Scientist: A loop tryptophan stands out at this site on the laminin EGF-like domain of Caenorhabditis elegans laminin subunit alpha lam-3.

The target is: CQCFNHAHSCVYDDELDRNKWSITPEGVYEGGGRCLECAHNTEGFNCERCKDGYYRPSGLSHYREDACRT

The starting 78-residue minibinder is: SNHMSPKEMKRAIKNYKEQLKQLKAIEDRIKKRELALNMDSNLEYMLENYGKKGMSPEDAKDFSSIYDQVLAILKELQ

Colleague: That is Trp21, which the binder meets along with the target's Ile23 to Gly27 loop and a patch around Phase45's neighbours Asn46 and Glu48. Every structure and binding outcome here is computed, not measured.

Scientist: What happens with binder mutations Ala12 to Gln, Leu37 to Tyr and Asn38 to Lys?

Colleague: They are predicted to be neutral. Gln12 and Lys38 gain hydrogen bonds to the target's loop backbone, but binder Arg11, Asn15 and Tyr16 lose theirs, perhaps cancelling the gain. The start remains the parent, the best design so far.

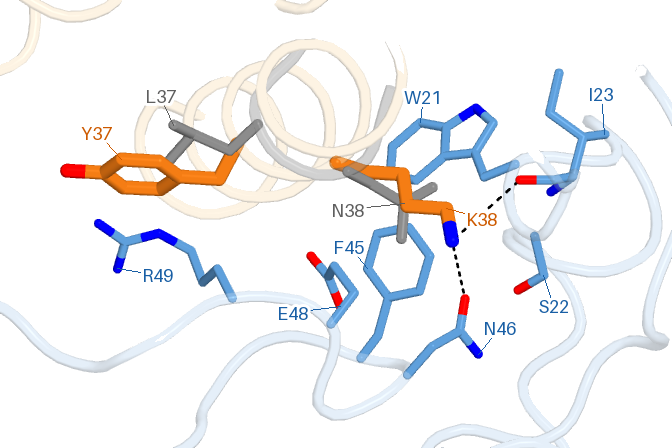
Asn38 to Lys and Leu37 to Tyr near target Phe45 and Arg49, with old side chains gray, new ones orange and target residues blue. Dashes in these pictures mark polar contacts in a single prediction; the text counts only contacts that most of the models share.

Scientist: And Leu37 to Ala with Asn38 to Ala?

Colleague: That is expected to hurt. Both alanines still touch the target, but Asn38's hydrogen bonds to target Asn46 and Glu48 disappear, a plausible cause.

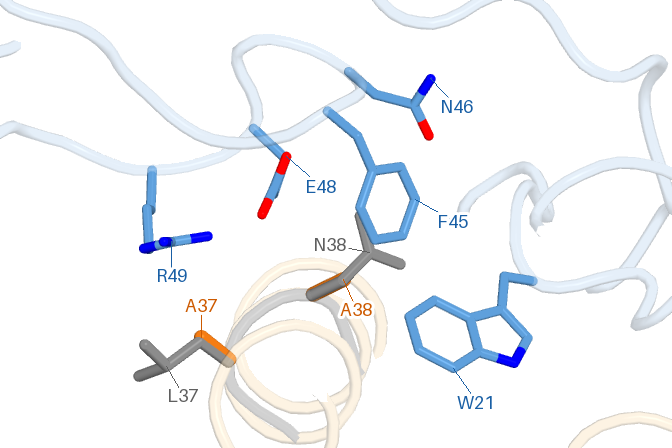
Asn38 to Ala and Leu37 to Ala beside target Asn46, Glu48 and Arg49.

Scientist: Asn42 to Asp with Leu71 to Ile?

Colleague: The modelled interaction gets far weaker, with no reliable binding arrangement. Asn42, in helix 2, hydrogen-bonds to target Ile23's backbone, while Leu71 makes no lasting contact. Aspartate cannot donate such a bond, which may be the problem.

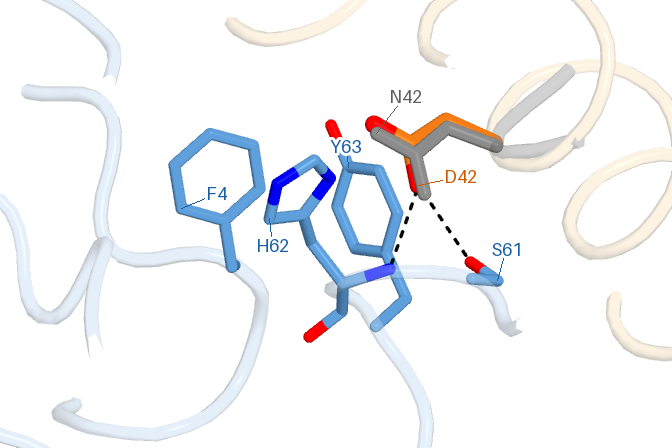
Asn42 to Asp, with the parent overlaid on the new pose, near target Phe4 and His62.

Scientist: What about Gln19 to Glu, Ile26 to Leu and Asn42 to Asp?

Colleague: These are predicted to weaken binding greatly, again leaving the placement uncertain. Amides that bonded to the backbone of target Trp21 and Ile23 become acids, probably unwelcome on this glutamate-rich surface.

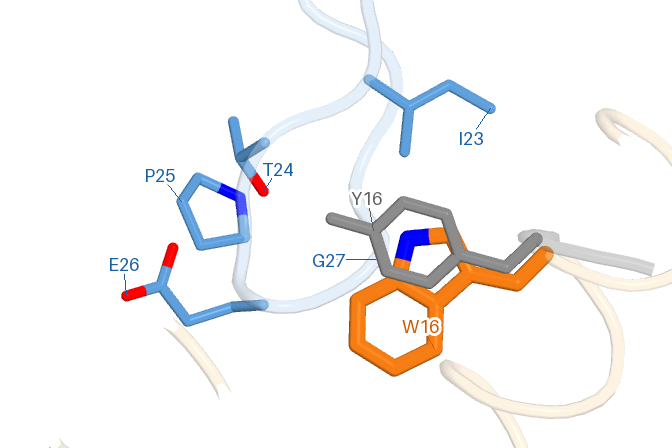
Scientist: Correction before going on: take Tyr16 to Trp with Leu35 to Val as well.

Colleague: That pair is predicted to be neutral. Trp16 rests against target Pro25 and Gly27 but lacks tyrosine's bond to Thr24's backbone, while Val35 still meets target Trp21. The parent stays.

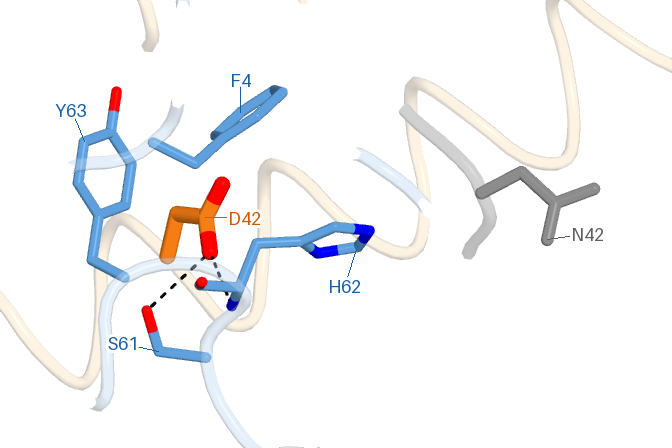
Asn42 to Asp, with the parent overlaid on the new pose, near target His62 and Tyr63.

Scientist: How does Glu8 to Lys with Met46 to Asn fare?

Colleague: It is expected to help slightly, and becomes the parent. Binder Asn46 hydrogen-bonds to target Pro25's backbone where methionine only made packing contact. Lys8 just grazes target Glu26, though its charge may suit that acid.

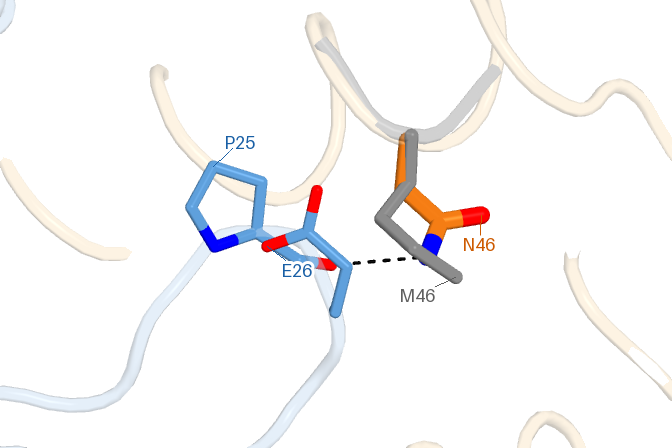
Met46 to Asn beside target Pro25 and Glu26.

Scientist: Asn42 to His with Ile66 to Leu?

Colleague: This design is predicted to strengthen binding greatly, and both mutations carry forward. His42 keeps the bond to target Ile23's backbone while its ring settles against target Phe4, Asn46 and Glu48. Leu66 lies outside the interface, so better filling at 42 is the likelier, though unisolated, explanation.

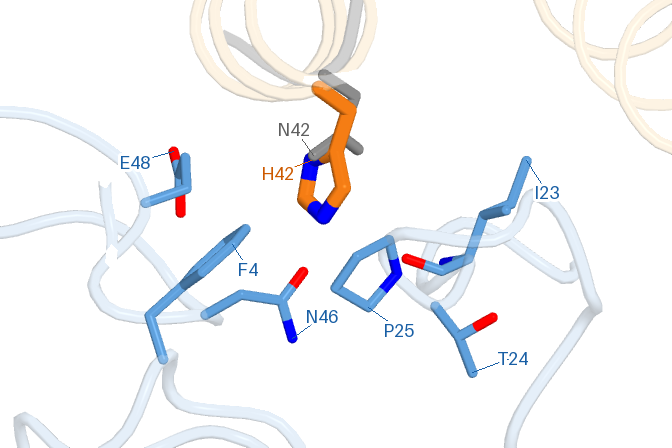
Asn42 to His among target Phe4, Ile23, Asn46 and Glu48.

Scientist: Lys31 to Val, Leu37 to Glu and Ser41 to Arg?

Colleague: They are predicted to be strongly deleterious. Val31 gives up a salt bridge to target Glu15, and Arg41 loses serine's hydrogen bonds to target Glu48 and His62. Either loss could matter. Glu37 touches target Arg49 without forming a salt bridge.

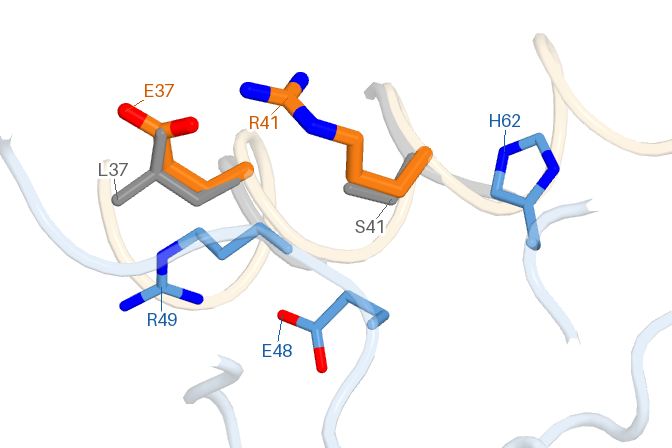
Ser41 to Arg and Leu37 to Glu near target Glu48, Arg49 and His62.

Scientist: And Leu35 to Ile with His42 to Ser?

Colleague: That is predicted to diminish binding sharply, and no dependable pose emerges. Serine is probably too small to replace histidine's ring, though isoleucine may also disturb the fit against target Trp21.

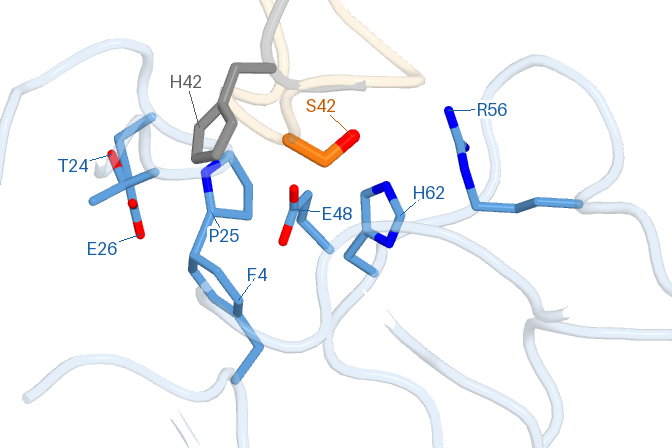
His42 to Ser with target Phe4, Pro25 and Glu48.

Scientist: What of Tyr16 to Phe, Ile26 to Leu and Lys53 to Asn?

Colleague: The modelled interaction gets stronger, making this the parent. Phe16 still lies against target Ile23 and Gly27, shedding a hydroxyl that no longer bonded to the target. Leu26 keeps touching target Trp21, and Asn53 stays off the interface. Binder Lys8 and Arg11 now reach target Val28, but other contacts vanish, so no single cause stands out.

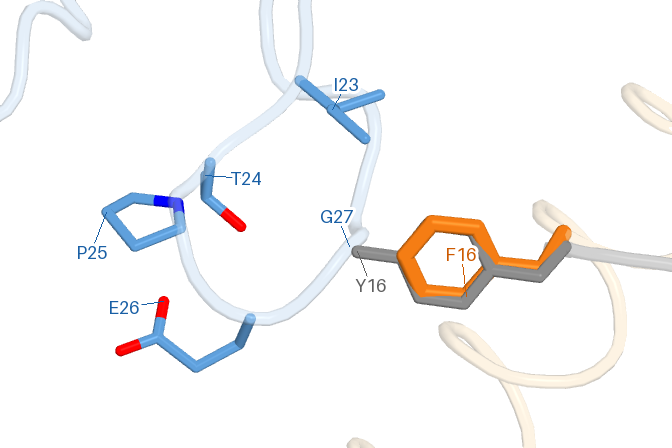
Tyr16 to Phe beside target Ile23 through Gly27.

Scientist: Met4 to Arg with the binder's Glu48 to Asp?

Colleague: The pair is predicted to weaken binding. The local contacts don't explain it: Arg4 adds a bond to target Glu26's backbone, and Asp48 retains the salt bridge to target Arg56. Elsewhere, binder Gln19 loses its bond to target Trp21, which might contribute.

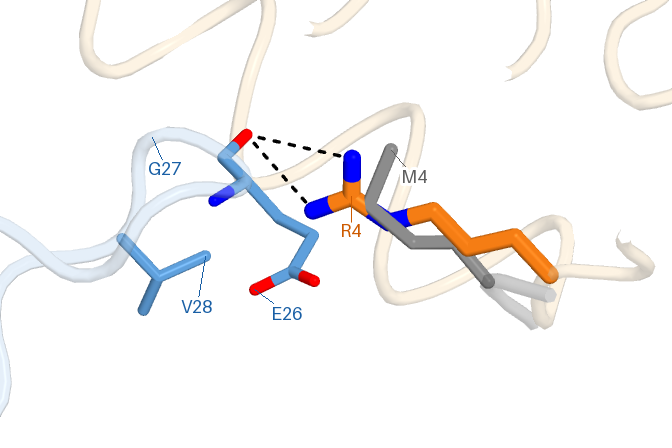
Met4 to Arg near target Glu26, Gly27 and Val28.

Scientist: Arg11 to Ile with Phe16 to Ser?

Colleague: That is expected to hurt badly, leaving no trustworthy pose. In the parent, Arg11 touches target Val28 and Phe16 covers target Ile23 and Gly27. Removing the ring plausibly loosens helix 1, although either mutation could contribute.

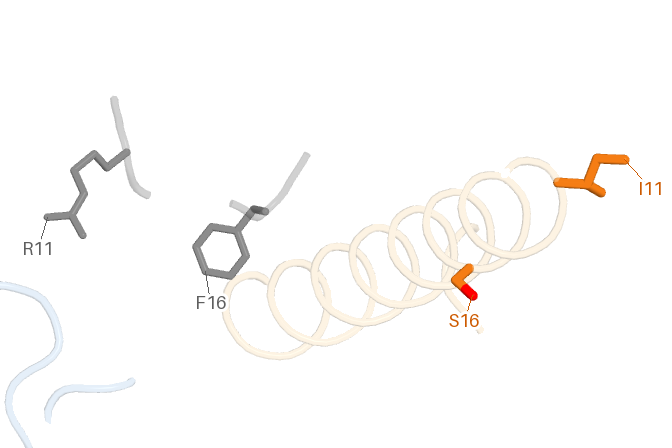
Phe16 to Ser and Arg11 to Ile, with the parent overlaid on the new pose and no target residue close enough to draw.

Scientist: Lys8 to Glu with His42 to Asn?

Colleague: The modelled interaction gets much weaker, and the binder cannot be placed reliably. Lys8 met target Val28, and His42 nestled among target Phe4, Ile23, Pro25, Asn46 and Glu48. Both mutations restore starting residues, so the parent may have come to depend on their replacements.

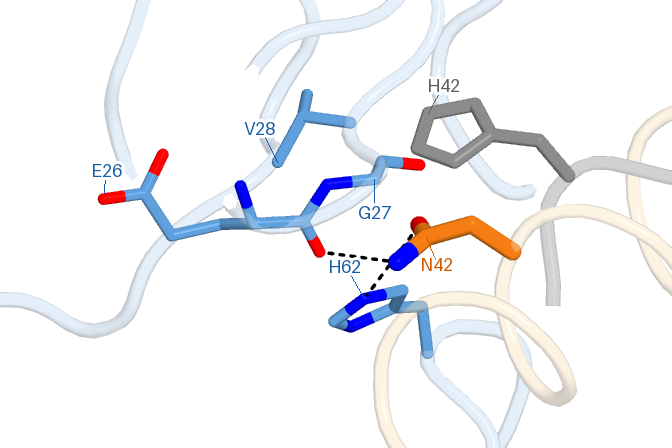
His42 to Asn, with the parent overlaid on the new pose, near target Glu26 and His62.

Scientist: How about Lys31 to Leu with Leu35 to Trp?

Colleague: It is predicted to diminish binding greatly. Trp35 spreads beyond target Trp21 to Leu16, Asn19 and Phe45, but the salt bridge to target Glu15 and the contacts with Val28 go. Added bulk may shift the binder, so more contact need not help.

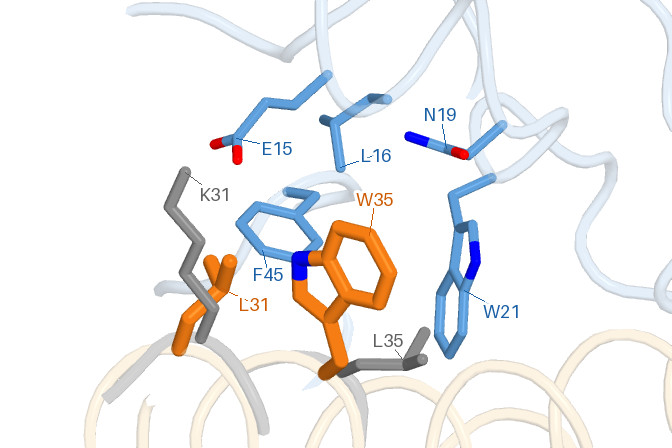
Leu35 to Trp and Lys31 to Leu near target Glu15, Trp21 and Phe45.

Scientist: Lys17 to Arg, Ser41 to Thr and the binder's Asn46 to Met?

Colleague: They are predicted to be highly deleterious. Thr41 loses the hydrogen bonds to target Glu48 and His62, perhaps because its methyl crowds the site. Met46 loses those to the backbone of target Pro25 and Glu26. Arg17 makes no lasting contact.

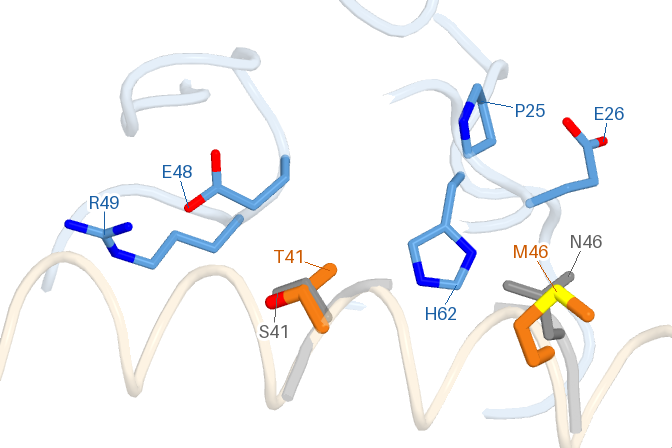
Ser41 to Thr and Asn46 to Met with target Pro25, Glu26, Glu48 and His62.

Scientist: Which design comes out best?

Colleague: The one carrying Glu8 to Lys, Tyr16 to Phe, Ile26 to Leu, Asn42 to His, Met46 to Asn, Lys53 to Asn and Ile66 to Leu. It is predicted to bind far better than the start, with a confidently modelled interface.

Its sequence is: SNHMSPKKMKRAIKNFKEQLKQLKALEDRIKKRELALNMDSHLEYNLENYGKNGMSPEDAKDFSSLYDQVLAILKELQ

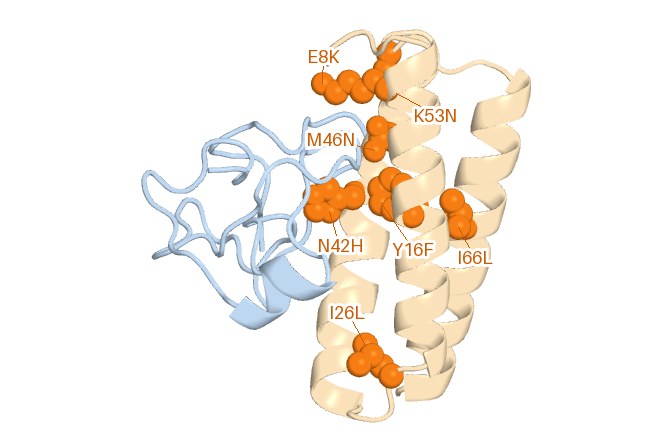
The final complex, with target pale blue, binder pale orange and side chains that differ from the start as orange spheres.

Scientist: So what does this target want from a binder?

Colleague: The predictions favor histidine at 42, filling the space by target Phe4 and Ile23, with small hydrogen-bonding neighbours: serine at 41 and asparagine at 46, plus a polar side chain at 38. They favor an aromatic ring at 16 against the target's loop, aliphatic side chains at 26 and 35 around target Trp21, and complementary charges, with Lys31 facing target Glu15 and binder acids facing target Arg34 and Arg56.

Because the mutations come in groups, the warnings are inferences. The predictions disfavor aspartate or serine at 42, larger residues at 41, removing the ring at 16, and giving up the charge at 31.